# Mutations in a minibinder against an archaeal manganese transport regulator

The target was the manganese transport regulator from Euryarchaeota.

Target sequence: MQGITGQELSSKKAEYLKYIHMQDDVVKTTEIAAHFSVAPSTVTKALTEIAKAGYIEHTPYHGVRVTSRGTEYARFLVRRHRIVALVLSRHGLEPEEACREAKKIEQCFSKDLTDRMCTSLGHPMMSVCGEIEHDHRCCGSFGGYRG

Starting binder: PSLDELLDKIEELEDRLEENKGNLQGNELYKIALELFDFIVDLLFYIYMFDEEDGEEEGDKEDQSKEDYIEELSKAIDELFELIEELEEEVDNQ

A model of the two together, with the target as the first chain:
């Protein structure tokens, strides 16, 4: 996914995209609203913005699912979360606490910073909240062109 | 009816459906009510998709599709309120 900063979606929209990605199929908007305890109209507005970005598609009567671009972006979001949680756990946070605290700050981490942290950590395979998926190029020098 | 008024009604519908869940779980008409609510939320999705039309012109050149969806949304909301009243009457008759 070239040309992304890692901050294309707000924190709330990123959470919606990750949730939809984890369902690995279509999910109804009302189910998303119930899961996050948010009004259906609020979720619906966020979902249209995610769809306009090209990350999800809507099928009448069935709900939303991630696109190929959405899958790639969601994989990045999950990887970032797990890298940030891992760093926090190595600084004294219990696993569950590290995961909660990571959610609060991970949106501040660009893709470039995430890739640099991944390299600094030695390309870890596991975080406190799950396996870390790597693109073979996640730590490549190509990410440095933007400065 | 304004979209803001319809949004308020959608939230009221959600609240009423949740209030009836415990008494009507498994009820066939309640299942239909949930499906109609899903349809209502789907209509809202398509209404919001029209909001990204850059260069929407001044004047009366309206998008008939958006107005049609808003009218359909209003009708579906009214139908669901009526259905919920029937369901609540069933609970009262137990």
């Amino acid at each position: 996914m070239q040309g992304i900063t890692g901050q294309e979606l707000s924190s709330k929209k990123a959470e919606y995209l990750k949730y939809i990605h984890m369902q690995d199929d279509v999910v109804k908007t009302t189910e998303i609203a119930a899961h996050f305890s948010v009004a259906p109209s609020t979720v619906t507005k966020a979902l249209t913005e995610i769809a306009k970005a090209g990350y999800i598609e809507h099928t009448p009567y069935h709900g939303v699912r991630v696109t190929s671009r959405g899958t790639e972006y969601a994989r990045f979001l999950v990887r970032r979360h797990r890298i940030v949680a891992l760093v926090l756990s190595r600084h004294g946070l219990e696993p569950e606490e590290a995961c909660r605290e990571a959610k609060k700050i991970e949106q501040c981490f660009s893709k470039d910073l995430t890739d640099r942290m991944c390299t600094s950590l030695g390309h870890p395979m596991m975080s406190v909240c799950g396996e870390i998926e790597h693109d073979h190029r996640c730590c490549g020098s190509f990410g440095g062109y933007r400065g | 009816p304004s979209l803001d008024e319809l949004l308020d009604k959608i939230e009221e519908l959600e609240d009423r459906l949740e209030e009836n869940k415990g008494n009507l779980q498994g009820n066939e008409l309640y299942k239909i009510a949930l499906e109609l609510f899903d349809f209502i939320v789907d209509l809202l999705f398509y209404i919001y998709m029209f909001d990204e039309e850059d260069g929407e012109e001044e004047g009366d050149k309206e998008d008939q599709s958006k107005e049609d969806y808003i009218e359909e949304l209003s009708k579906a909301i009214d139908e669901l309120f009526e259905l919920i009243e029937e369901l609540e009457e069933e609970v009262d008759n137990q």

All structures and effects reported here were computed, not measured.

## Lys14, Glu42 and Trp45

The first mutant had lysine in place of Glu14, glutamate in place of Asp42 and tryptophan in place of Phe45. The original residues touched, respectively, target Pro40; His58 and Tyr61; and Thr44, Leu47, Thr48 and His58. The predicted result was a setback. Trp45 added contacts with target Thr29 and Val64, but binder Tyr46 lost its hydrogen bond to target His58, possibly through crowding.

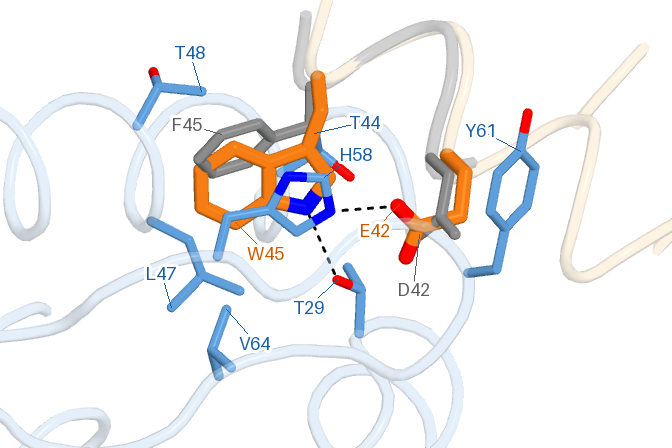
Trp45 and Glu42 near target Thr29, Thr44, His58 and Tyr61, with old side chains gray, new ones orange and target residues blue. Only one of the repeated predictions is pictured each time, with dashes for its possible hydrogen bonds; the discussion ignores those that don't recur across predictions.

## Ser42 and Gln46

Serine replaced Asp42 and glutamine replaced Tyr46, both hydrogen-bond partners of target His58. Versus the template, still the starting design, this mutant was predicted to bind far more weakly. Both new residues only grazed the target, probably leaving its His58–Tyr61 stretch poorly held.

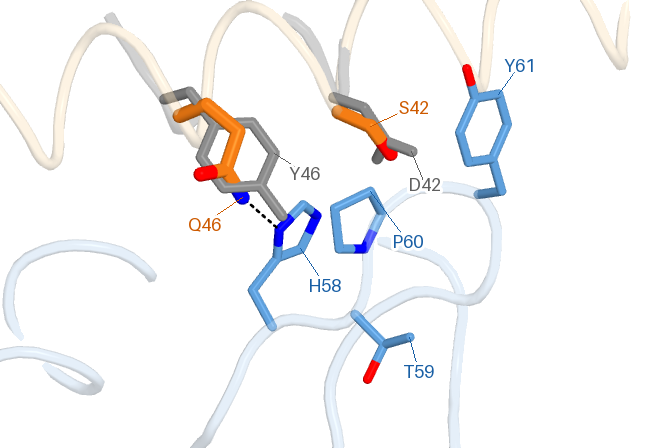
Ser42 and Gln46 with target His58, Pro60 and Tyr61.

## Lys14, Phe49 and Arg52

Lysine in place of Glu14 accompanied phenylalanine in place of Met49, which touched target Thr48 and Lys52, and arginine in place of Glu52, which paired with that lysine. The computed effect was unfavorable. Phe49 touched only target Lys52, and Arg52 made no steady contact, consistent with a cost for reversing the charge.

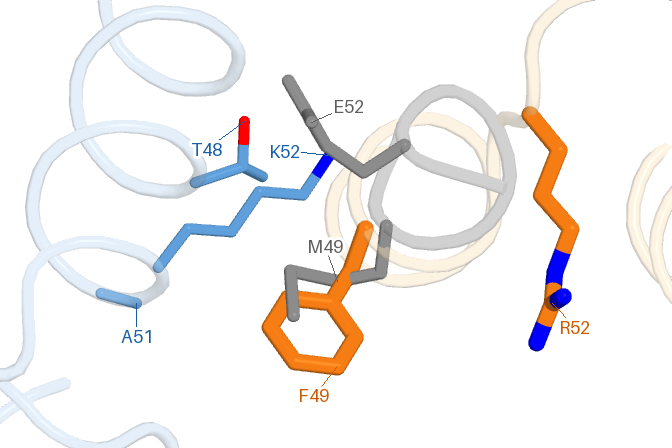
Phe49 and Arg52 with target Thr48 and Lys52.

## Arg38 and Phe46

Arginine replaced Asp38, which bonded to target Lys28 and Thr30, and phenylalanine replaced Tyr46, which lay against target His58 and Pro60. The prediction was a large setback. Phe46 kept the packing without the hydrogen bond, while Arg38 put a positive charge beside target Lys28, making repulsion a likely contributor.

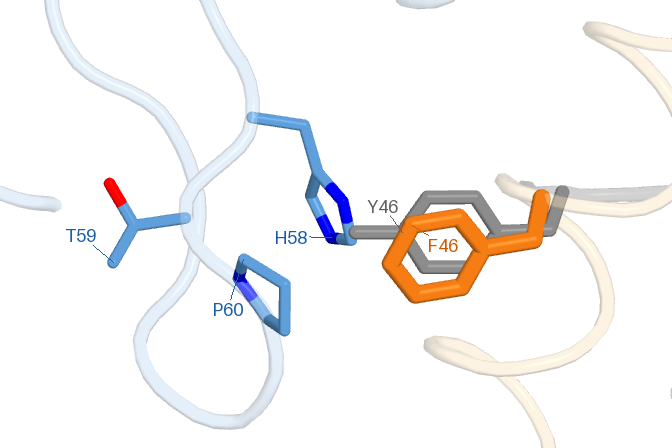
Phe46 with target His58, Thr59 and Pro60.

## Asp11, Leu45 and Thr48

This mutant had aspartate in place of Glu11, leucine in place of Phe45 and threonine in place of Tyr48. Glu11 had touched target Ala39, and both aromatic rings had covered target Thr44 and Thr48. The mutant was predicted to be the stronger binder and became the template. Asp11 hydrogen-bonded to the side chain and backbone of target Ser41, Leu45 packed against target Thr44, Leu47 and His58, and binder Thr48 hydrogen-bonded to target Thr48. These bonds may have outweighed the loss of the Tyr46 bond to target His58, although no mutation was isolated.

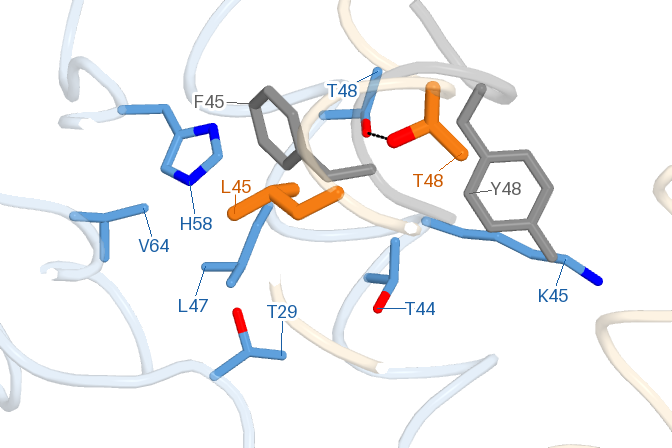
Leu45 and Thr48 with target Thr44, Leu47, Thr48 and His58.

## His37 and Val45

Histidine replaced Phe37, which rested on target Thr30 and Pro40, and valine replaced Leu45 beside target Leu47. The modelled effect was strongly unfavorable, and no reliable binding arrangement emerged. A more polar ring and a shorter side chain may have weakened two nonpolar anchors together.

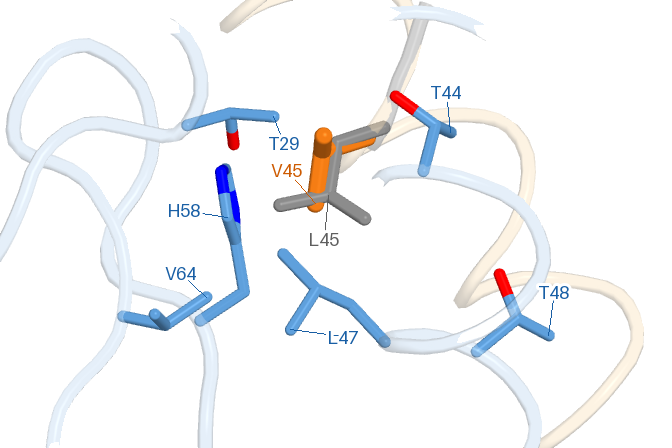
Val45 with target Thr44, Leu47 and His58.

## Ser7 and Leu42

Serine replaced Leu7, which touched target Ser41, and leucine replaced Asp42, which bonded to target His58 and the Tyr61 backbone. This was a large predicted setback. The binder could not be placed with confidence, plausibly because a leucine side chain cannot form those hydrogen bonds.

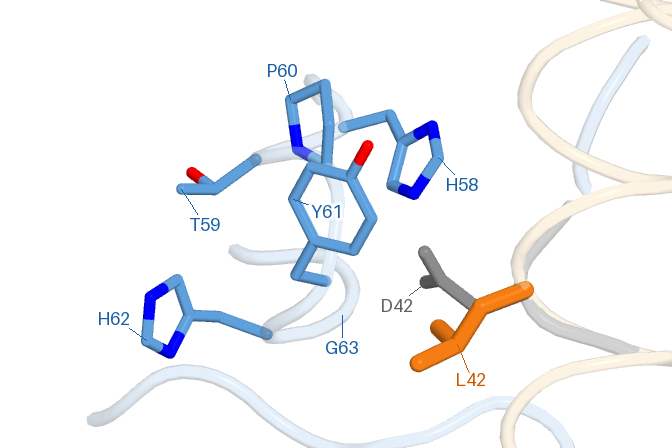
Leu42, overlaid on the template's pose, with target His58, Pro60 and Tyr61.

## Ser38, Glu42 and His52

Serine in place of Asp38, glutamate in place of Asp42 and histidine in place of Glu52 altered the partners of target Lys28 and Thr30, His58 and Tyr61, and Lys52, respectively. Predicted binding was weaker than the template's. Glu42 gained bonds to target Thr29 but lost the Tyr61 backbone bond, Ser38 made little contact, and His52 only packed. Losing two salt bridges probably contributed.

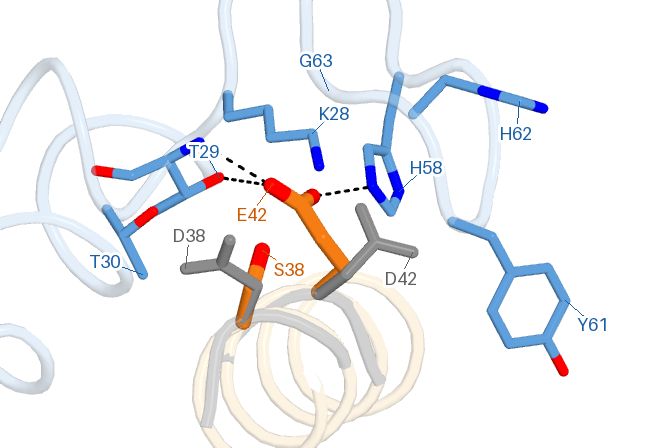
Glu42 and Ser38 with target Lys28, Thr29, Thr30, His58 and Tyr61.

## Glu7 and Val10

Glutamate replaced Leu7 beside target Ser41, and valine replaced Ile10, which skimmed target Pro40. The computed effect was favorable, and this mutant became the template. Glu7 kept its contact and added a salt bridge to target Lys45, the likeliest source of the gain, since Val10 remained peripheral. Binder Thr48 lost its hydrogen bond.

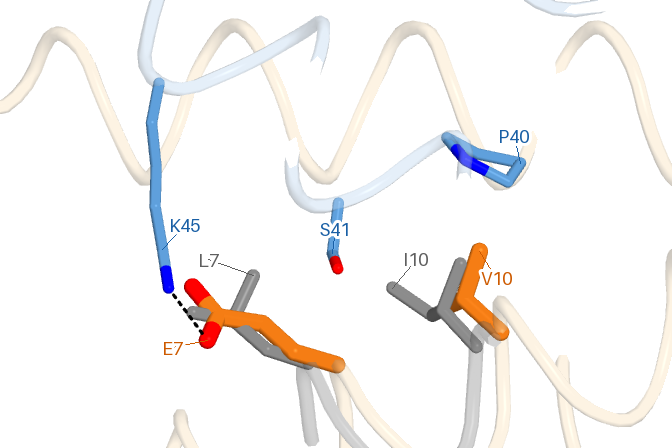
Glu7 and Val10 with target Pro40, Ser41 and Lys45.

## Ile43 and Met83

Isoleucine replaced Leu43 and methionine replaced Leu83, neither of which steadily touched the target. The prediction was a setback. The binder shifted, losing the Glu7 salt bridge and the Asp11 bond to the target Ser41 backbone. Altered packing between its helices may have been responsible.

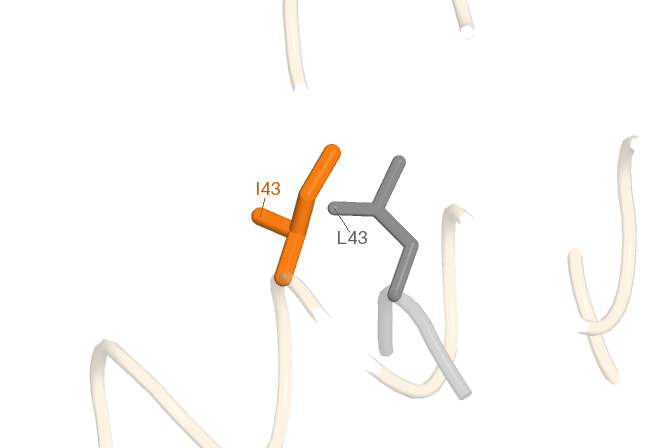
Ile43, with no target residue close enough to draw.

## Met46 and Ser52

Methionine replaced Tyr46, which lay against target His58 and Pro60, and serine replaced Glu52, by now without a steady partner. This mutant was predicted to bind about as well as the template, which was retained. Met46 kept the packing and reached target Tyr61, suggesting that a ring was dispensable, while Ser52 made only marginal contact.

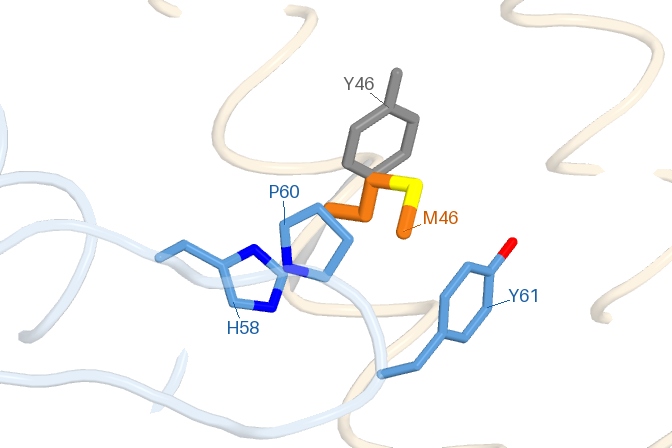
Met46 with target His58, Pro60 and Tyr61.

## Arg32, Ser34 and Ala40

Arginine in place of Ile32, serine in place of Leu34 and alanine in place of Ile40 altered second-helix positions without steady target contacts. The computed effect was negligible, and the template stood. The new residues likewise stayed out of the interface.

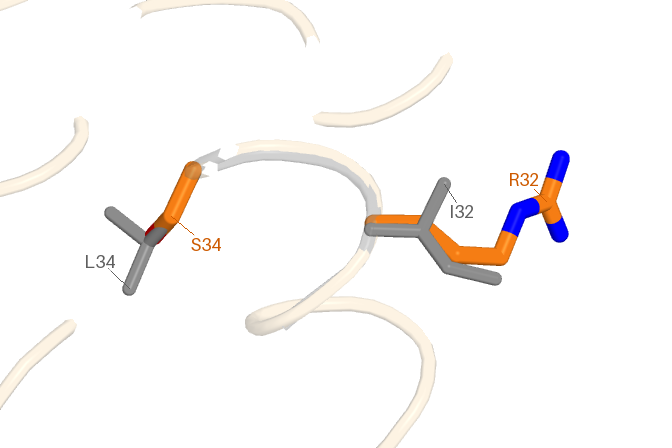
Arg32 and Ser34, with no target residue close enough to draw.

## Val14, Tyr48 and Tyr51

Valine replaced Glu14 beside target Pro40, tyrosine replaced binder Thr48 opposite target Thr48, and tyrosine replaced the noncontacting loop residue Asp51. A setback was predicted. Val14 kept its contact, Tyr48 covered target Thr44, Lys45 and Thr48, and Tyr51 found no partner. The contacts did not explain the decline.

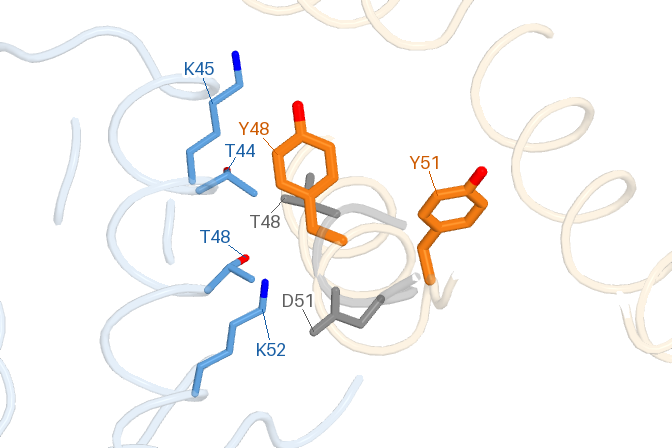
Tyr48 and Tyr51 with target Thr44, Lys45, Thr48 and Lys52.

## Leu66 and Ala68

Leucine replaced Lys66 and alanine replaced Asp68, both in the third helix and without steady target contacts. Predicted binding matched that of the template, which was kept. Neither new residue engaged the target, probably explaining the tolerance.

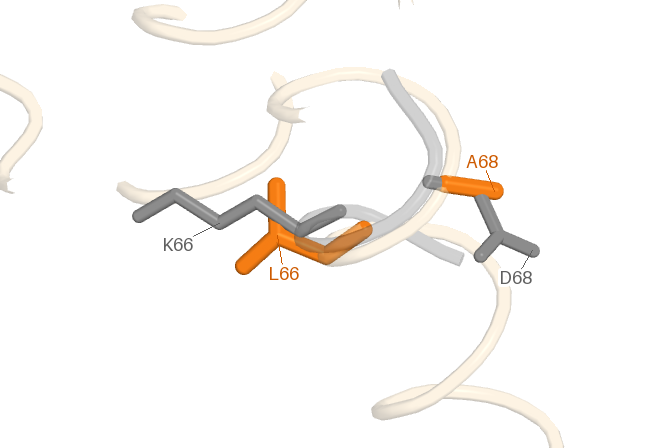
Leu66 and Ala68, with no target residue close enough to draw.

## Glu11 and Ala44

Glutamate replaced Asp11, which bonded to target Ser41, and alanine replaced Leu44, which packed against target Ser41 and Thr44. The modelled effect was strongly unfavorable, leaving no dependable pose. Because the starting design had docked with Glu11, lost packing at position 44 probably contributed.

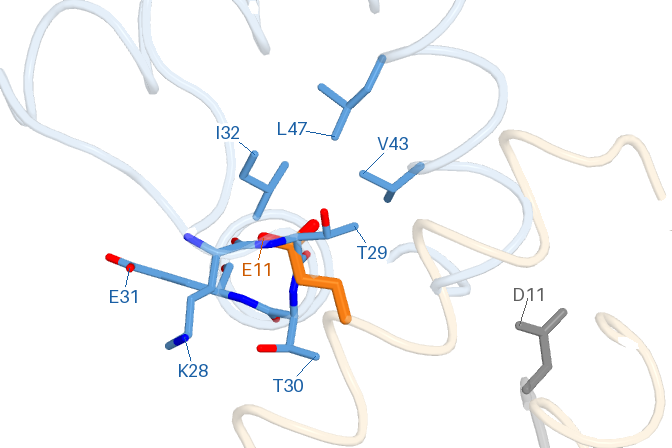
Glu11, overlaid on the template's pose, with target residues including Lys28, Thr29 and Thr30.

## The final design and the target's preferences

The best design carried Glu7, Val10, Asp11, Leu45 and Thr48. Its interface was modelled confidently, and it was predicted to bind better than the starting design.

Final binder: PSLDELEDKVDELEDRLEENKGNLQGNELYKIALELFDFIVDLLLYITMFDEEDGEEEGDKEDQSKEDYIEELSKAIDELFELIEELEEEVDNQ

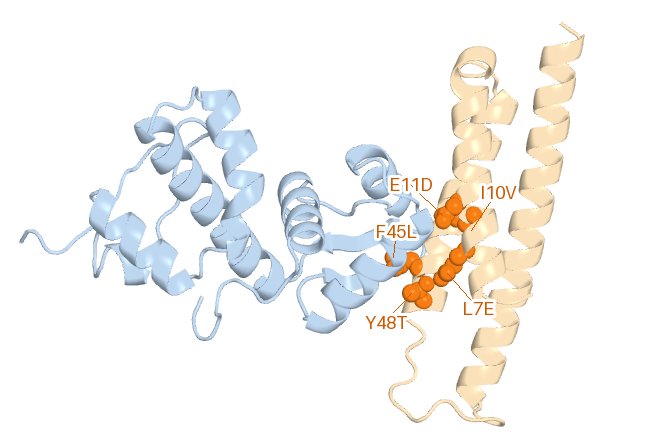
The final complex, with the target pale blue, the binder pale orange and mutated side chains as orange spheres.

Although mutations were always tested in combination, the predictions favored a nonpolar strip on the binder's second helix: Phe37 and Val41 over target Thr30 and Pro40, Leu44 against target Thr44, and Leu45 against target Leu47 and His58. Tyrosine or methionine at position 46 covered target Pro60, and a small threonine sufficed at 48.

Around this strip, they favored acidic residues: Glu7 for target Lys45, Asp11 for target Ser41, Asp38 for target Thr30 near Lys28, and Asp42 for target His58 and the Tyr61 backbone. They disfavored mutants that replaced Asp42, put arginine near target Lys28 or Lys52, shortened Leu44 or Leu45, or altered the noncontacting pair Leu43 and Leu83.